Substitutions in a nanobody against a bacterial DUF1330 protein

The target is a bacterial DUF1330 domain-containing protein. The site spans a helical stretch, neighboring strands and a glycine-rich loop, mixing hydrophobic and charged side chains. All structures and binding effects described here are computed, not measured.

Target sequence: MAAYVIGIVRIRDPERYMQEYVPLSGPSVEQYGGRFLARGGAHEVLEGDLGADRVVIIEFDDVEAAQRWWSSPEYEAAKAKRRGASEANFFLVEGVSKLG

Starting nanobody sequence: QVQLVESGGRLVQTGGSLRLSCAASGDTRNIELMGWFRQAPGKEREFVAAIMWSQPITYYADSVAGRFTISRDNAKNTVALQMNSLKPEDTAIYYCAALSASPPSRSKLYWGQGTQVTVSS

The two are predicted to dock like this:
């Protein structure tokens, strides 16, 4: 079953986010077979208070693939650049079977 | 493969105003942010302002907040920086920057050649 990583991001340090984080994080996702379904596109809060600047949704073939990316040396290097530059909540969610 | 061209830099007096413009061309489909950096002689390049391409969210360095306004025209692939209440310490080469994320393997920040802003006393 597909797995989805969802990121809810508030950018605090745009310079570091732009120059250091995104150039490392983007390639790491592709390297580990992730596919962006949403990447900072326009979003609208329909109910509640999300407080996000940027929302991402990344699809992986399965939970294990998503976990390999999340703990990979490539993404760990990117994650280090994100610390202090953004406040973020990241979730891993297993998808449903298309046949039930 | 994003190309950025700045315009509008010139000499102005302290307290004056100036508007910079930056046009993006090439593969502009997945620009996430555009913004402005500046570099004064003998100093490191520093962040000035940025704007999200798909949302009306802006960011400003503390040193320019309240004086500078960034805006965008998505149809023309341009950003502008309105600079008011200019001070001598705003003197710098101003660089346009665009963050492209497509394809993910080539996520990177693109830079223009810069435009000189000089604020005289």
């Amino acid at each position: 079953m597909a797995a989805y990583v969802i990121g809810i991001v508030r950018i605090r340090d745009p310079e570091r986010y732009m120059q250091e984080y995104v150039p490392l994080s983007g390639p790491s996702v592709e390297q580990y077979g992730g596919r962006f379904l949403a990447r900072g596109g326009a979003h609208e809060v329909l109910e509640g208070d999300l407080g996000a600047d940027r929302v991402v949704i990344i699809e992986f073939d399965d939970v294990e693939a998503a976990q390999r990316w999340w703990s990979s040396p490539e993404y760990e290097a990117a994650k280090a650049k994100r610390r202090g530059a953004s406040e973020a909540n990241f979730f891993l969610v297993e998808g449903v079977s298309k046949l039930g | 493969q994003v190309q950025l061209v700045e315009s509008g830099g010139r000499l102005v007096q302290t307290g004056g105003s100036l508007r910079l413009s930056c046009a993006a061309s090439g593969d502009t489909r997945n620009i996430e942010l555009m913004g402005w950096f500046r570099q004064a002689p003998g100093k490191e390049r520093e962040f000035v302002a940025a704007i999200m391409w798909s949302q009306p969210i802006t960011y400003y360095a503390d040193s320019v907040a309240g004086r500078f306004t960034i805006s965008r025209d998505n149809a023309k692939n341009t950003v502008a920086l309105q600079m008011n209440s200019l001070k001598p310490e705003d003197t710098a080469i101003y660089y346009c920057a665009a963050l492209s994320a497509s394809p993910p393997s080539r996520s990177k920040l693109y830079w223009g050649q810069g435009t000189q802003v000089t604020v005289s006393s």

Numbering is sequential along each chain and follows no antibody scheme. Substitutions are always in the nanobody, and each design is compared with the parent, the best design up to that point.

Leu33Phe, in CDR1, is predicted to bind better than the starting design. Leucine contacts target Met18, whereas phenylalanine also reaches target Ile11, and nanobody Ala50 replaces Leu109 against Met18. The larger ring probably fills this hydrophobic patch more fully. This design becomes the parent.

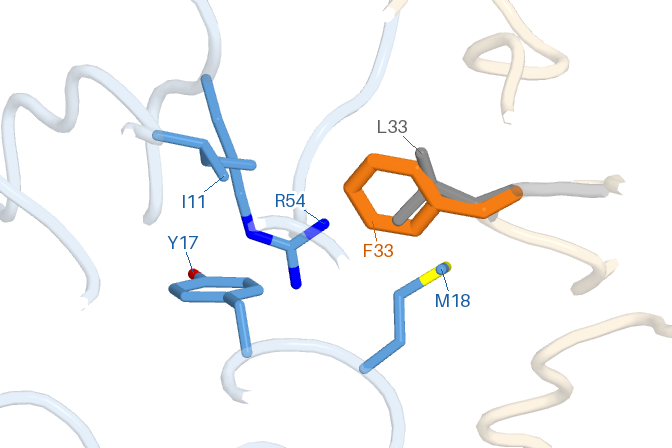
Leu33Phe beside target Ile11, Tyr17, Met18 and Arg54, with the old side chain gray, the new one orange and target residues blue. The close-ups each come from a single predicted structure, whose polar contacts are dashed; some don't hold up in repeat predictions, and the text doesn't count them.

Gln55Pro + Ser105Gly is expected to be a much weaker binder. In the parent, Gln55 in CDR2 hydrogen-bonds to the backbone of target His43 and Asp53, and Ser105 in CDR3 bonds to target Glu30. Neither replacement has a hydrogen-bonding side chain, but the variant cannot be placed reliably, so the cause is unresolved.

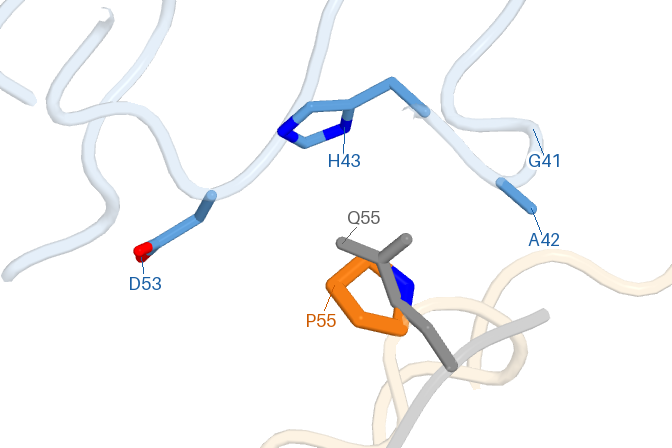
Gln55Pro with target Gly41, Ala42, His43 and Asp53.

Glu32Asp + Ser105Gly is predicted to bind about as well as the parent, which is retained. Glu32 in CDR1 forms salt bridges with target Arg39 and Arg54, while the shorter aspartate keeps only the latter. Gly105 still bonds to target Glu30 through its backbone. The serine hydroxyl thus seems dispensable, which points toward proline as the problem in the preceding design.

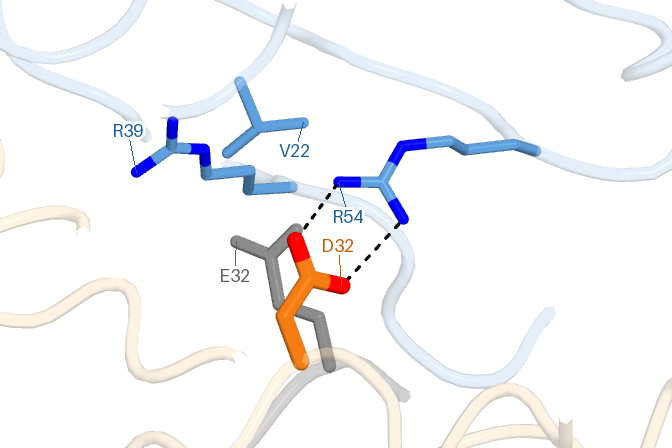
Glu32Asp with target Val22, Arg39 and Arg54.

Pro104Met + Leu109Asp, both in CDR3, is predicted to bind far worse. Pro104 lies against target Gly26 and Phe36, and Leu109 against target Gln19. Losing proline's rigidity or putting a charge in place of leucine could each be costly, but the variant's position is too uncertain to tell.

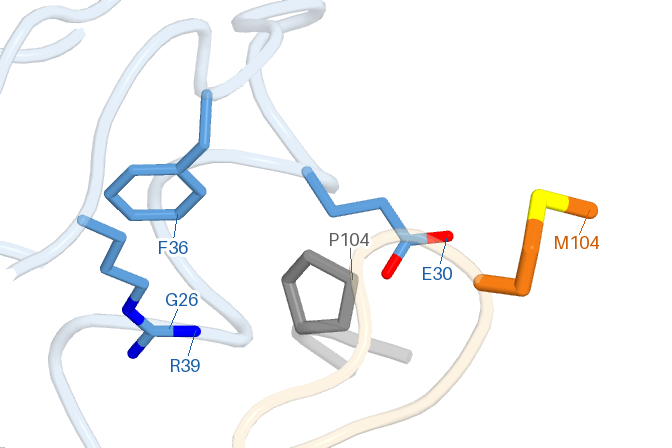
Pro104Met, overlaid on the parent's pose, with target Gly26, Glu30, Phe36 and Arg39.

Leu99Val + Lys108Pro, also in CDR3, is expected to be a much weaker binder. Valine preserves leucine's contacts with target Met18 and Val22, and proline gives up only a glancing contact with target Pro23. However, nanobody Pro104 loses target Gly26 and Phe36, suggesting that one or both substitutions reshape the loop.

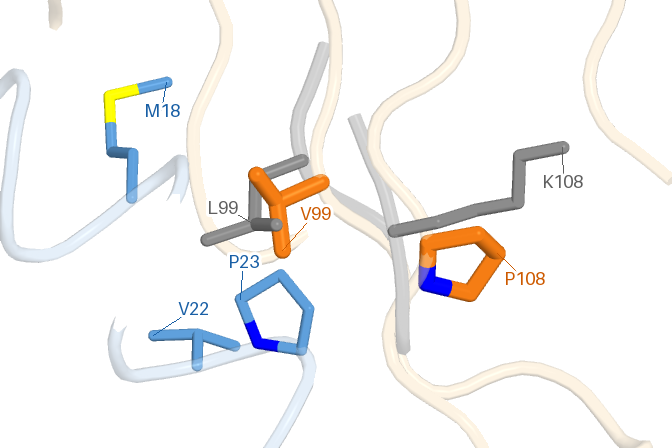
Leu99Val + Lys108Pro with target Met18, Val22 and Pro23.

For Tyr59Arg + Pro103Ser, the prediction is much worse binding. Tyr59 in CDR2 rests on target Ile11 and Pro14 and hydrogen-bonds to target Asp53, while Pro103 in CDR3 only grazes target Glu30. No dependable complex emerges. Arginine may be a poor substitute for the ring, although serine could also loosen CDR3.

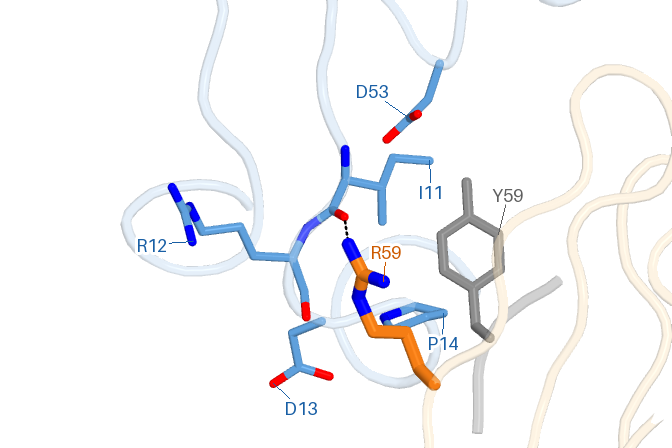
Tyr59Arg with target Ile11, Arg12, Asp13, Pro14 and Asp53.

Ser54Gly + Tyr59Thr is likewise predicted to bind far worse, again without a well-defined complex. Glycine removes the CDR2 hydroxyl that bonds to the backbone of target Gly40 and Ala42, and threonine is probably too short to span target Ile11, Pro14 and Asp53. Both designs lacking Tyr59 fare badly, though neither changes it alone.

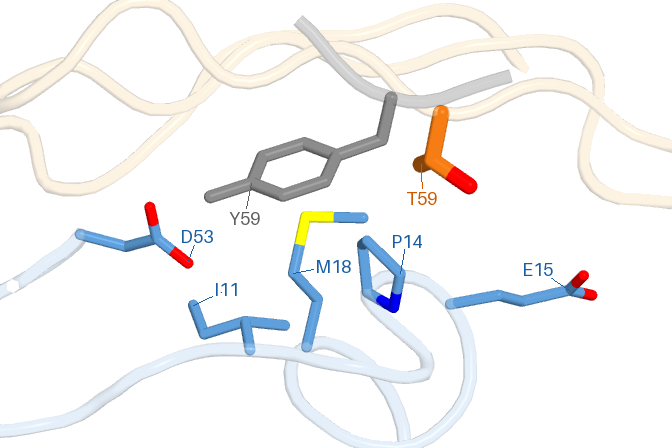
Tyr59Thr with target Ile11, Pro14, Glu15, Met18 and Asp53.

Ser54Tyr + Leu99Asn is expected to be a weaker binder. Tyr54 still contacts target Gly41 and Ala42 but lacks serine's hydrogen bonds. Asn99 loses target Met18 and only brushes Val22. A polar amide plausibly suits that hydrophobic surface poorly, but the tyrosine may contribute too.

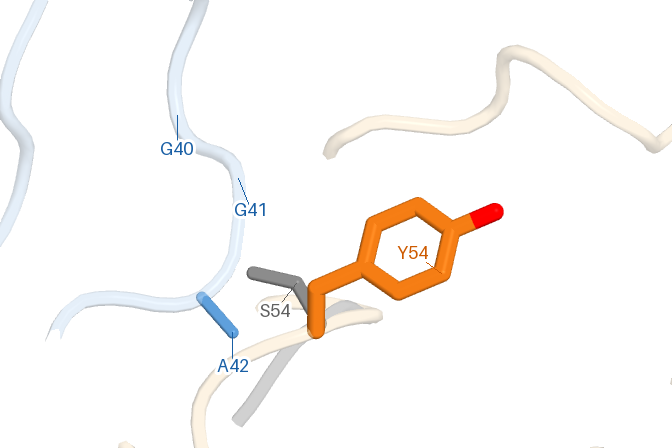
Ser54Tyr with target Gly40, Gly41 and Ala42.

Ser54Ala + Ser105Tyr is predicted to bind better. Ala54 keeps only a contact with target Gly41, so serine's hydrogen bonds there appear nonessential. Tyr105 trades serine's bonds to target Glu30 for broad contact with Gly26, Val29, Glu30 and Phe36, and hydrogen-bonds to the Phe36 backbone. Nanobody Pro104 withdraws from this patch, while Arg106 gains a salt bridge to target Glu30. Both substitutions join Phe33 in the new parent.

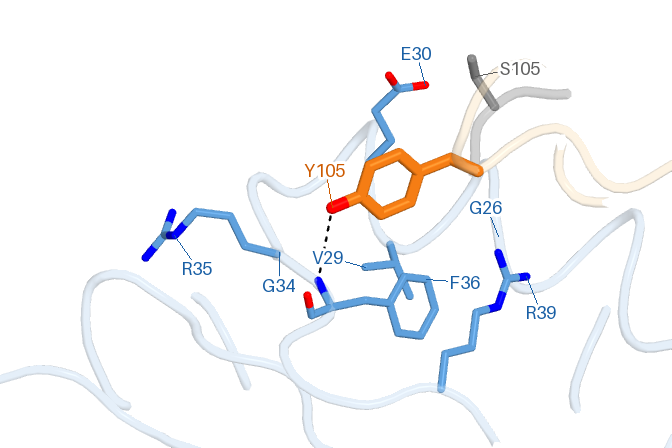
Ser105Tyr with target Gly26, Val29, Glu30, Gly34, Arg35, Phe36 and Arg39.

Tyr105Gly is expected to be a weaker binder than this parent. Glycine merely skims target Gly26, Pro27 and Glu30, and the tyrosine's hydrogen bond and nanobody Arg106's salt bridge disappear. Because Ala54 remains, this supports a contribution from the tyrosine itself.

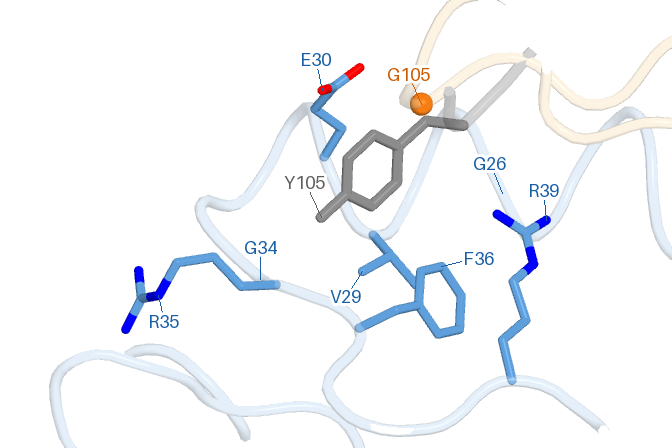
Tyr105Gly with target Gly26, Val29, Glu30, Gly34, Arg35, Phe36 and Arg39.

Met52Gln + Ile57Val, both in CDR2, is expected to be a stronger binder. Methionine simply rests against target Asp53 and Arg54, whereas glutamine hydrogen-bonds to Arg54 and the Asp53 backbone. Valine retains isoleucine's contact with Asp53. Nanobody Phe33 gains contact with target Arg54, and Gln55 loses a bond to the target His43 side chain. An amide likely suits this polar spot better, although the two effects are not separated. Both substitutions pass into the parent.

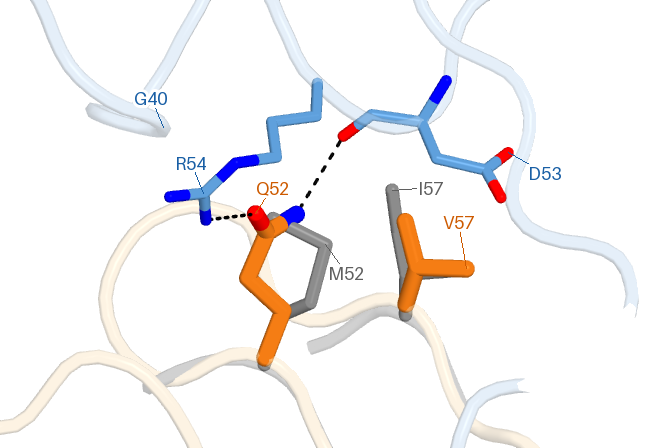
Met52Gln + Ile57Val with target Gly40, Asp53 and Arg54.

Ser102Leu, in CDR3, is predicted to bind worse. Neither side chain touches the target consistently, so direct contacts do not explain the result. Nanobody Glu32, Ala50 and Arg106 lose packing against target Arg39, Met18 and Pro27, respectively, which may reflect a small shift of the interface.

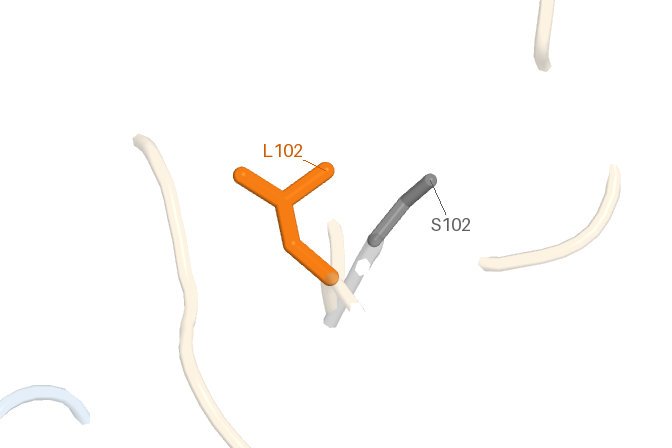
Ser102Leu, with no target residue near enough to be drawn.

Tyr105Gly, now in the parent carrying Gln52 and Val57, is predicted to bind far worse. Extensive contact with target Val29, Glu30, Arg35 and Phe36 gives way to marginal touches, and nanobody Arg106 again loses its salt bridge. A new hydrogen bond from nanobody Ser107 to target Arg39 apparently does not compensate.

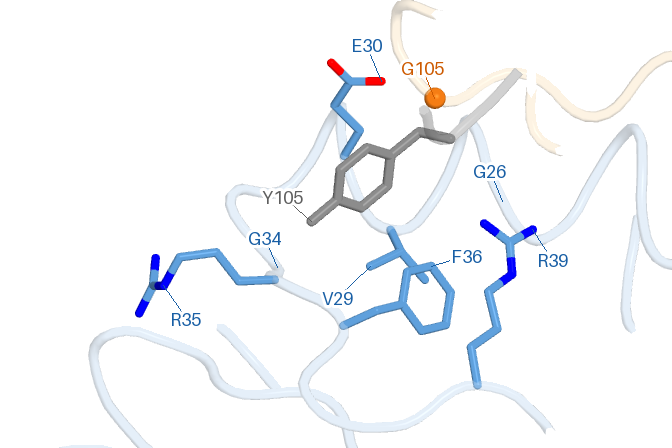
Tyr105Gly with target Gly26, Val29, Glu30, Gly34, Arg35, Phe36 and Arg39.

Pro104Asp + Tyr105Gly is also expected to be a much weaker binder. The tyrosine's contacts and the Arg106 salt bridge are lost as before. Pro104 has no persistent target contact in this parent, and aspartate only grazes the like-charged target Glu30. Removing the tyrosine could account for the whole decline.

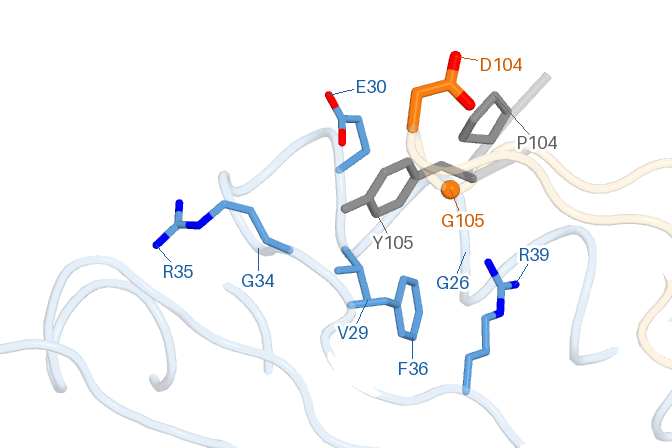
Pro104Asp + Tyr105Gly with target Gly26, Val29, Glu30, Gly34, Arg35, Phe36 and Arg39.

Gln55Ala is predicted to bind worse. Glutamine lies along target Ala42 and His43 and hydrogen-bonds to the His43 backbone. Alanine cannot make that bond and is left with only faint contacts, suggesting that the position needs polarity and some reach.

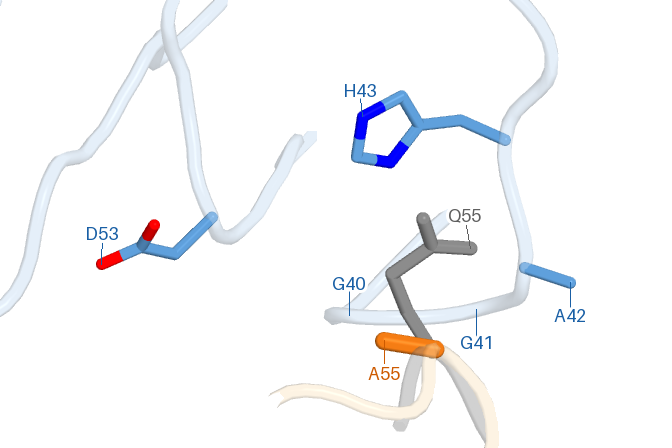
Gln55Ala with target Gly40, Gly41, Ala42, His43 and Asp53.

Gln55Asn leaves predicted binding essentially unchanged, and the parent keeps glutamine. Asparagine still contacts target Ala42 and replaces the bond to the His43 backbone with bonds to the His43 side chain and Asp53 backbone. The amide seems to matter more than its exact partners.

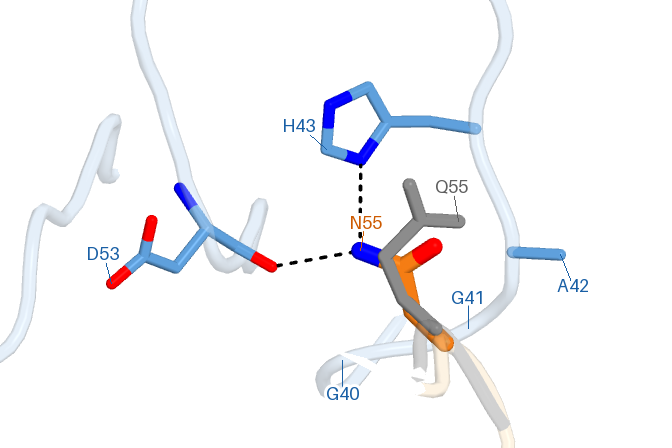
Gln55Asn with target Gly40, Gly41, Ala42, His43 and Asp53.

Glu32Leu is expected to be a weaker binder. Leucine maintains contact with target Arg39 but forfeits the salt bridges to Arg39 and Arg54. Together with the earlier tolerance of aspartate, this implies that negative charge is the useful feature.

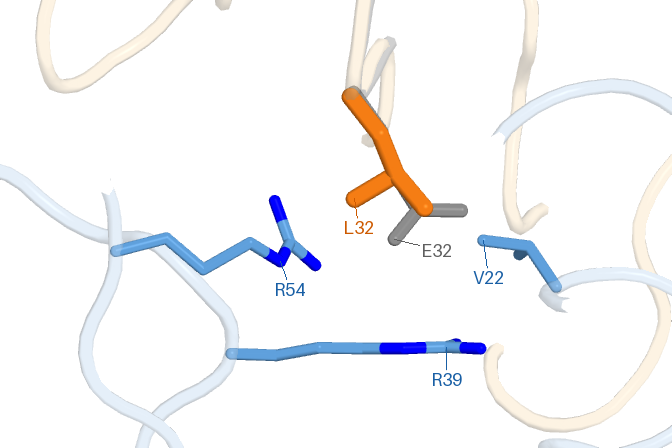
Glu32Leu with target Val22, Arg39 and Arg54.

Tyr105Arg is predicted to bind worse. Arginine forms a salt bridge and a backbone hydrogen bond with target Glu30, but abandons Val29, Arg35 and Phe36. Nanobody Arg106 meanwhile loses target Pro27 and its own bridge to Glu30. The ion pair thus appears merely relocated, at the expense of the ring's contacts.

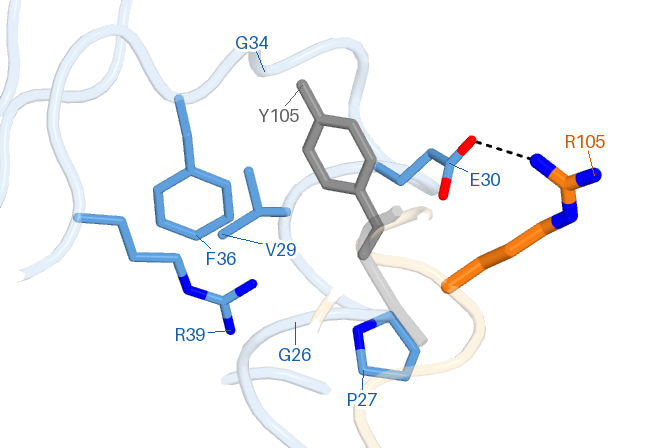
Tyr105Arg with target Gly26, Pro27, Val29, Glu30, Gly34, Phe36 and Arg39.

The best design overall is Leu33Phe + Met52Gln + Ser54Ala + Ile57Val + Ser105Tyr. It is expected to be a much stronger binder than the starting nanobody, and its interface is modelled with confidence.

Final nanobody sequence: QVQLVESGGRLVQTGGSLRLSCAASGDTRNIEFMGWFRQAPGKEREFVAAIQWAQPVTYYADSVAGRFTISRDNAKNTVALQMNSLKPEDTAIYYCAALSASPPYRSKLYWGQGTQVTVSS

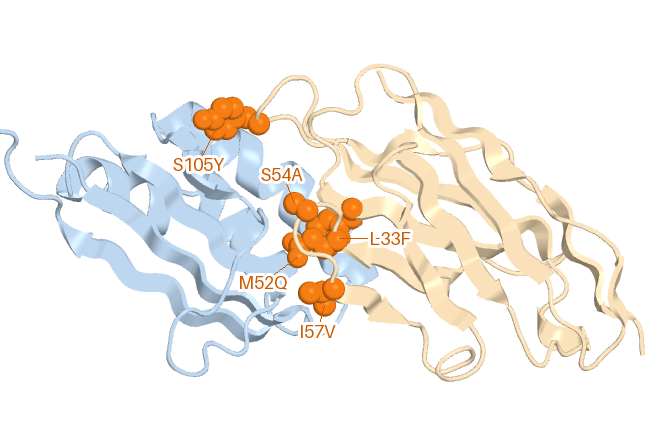
The whole final complex, with the target pale blue, the nanobody pale orange and side chains that differ from the start as orange spheres.

The predictions favor aromatic side chains at separate points of this site. Nanobody Phe33 covers target Ile11, Tyr17 and Met18, while Tyr105 lies across target Val29, Glu30, Arg35 and Phe36, with Arg106 pairing with Glu30. On less direct evidence, they favor keeping Tyr59 against target Ile11, Pro14 and Asp53, and Leu99 against target Met18 and Val22. The polar part of the site appears to want an acid at nanobody position 32 for target Arg39 and Arg54, an amide at 55 for target His43, and probably glutamine at 52 for target Asp53 and Arg54. Small residues suffice at nanobody positions 54 and 57.

The predictions disfavor glycine or arginine in place of Tyr105, leucine at 32 or 102, and alanine at 55. Introducing proline at 55 or 108, or replacing the CDR3 prolines, also warrants caution, although those changes occur only alongside other substitutions.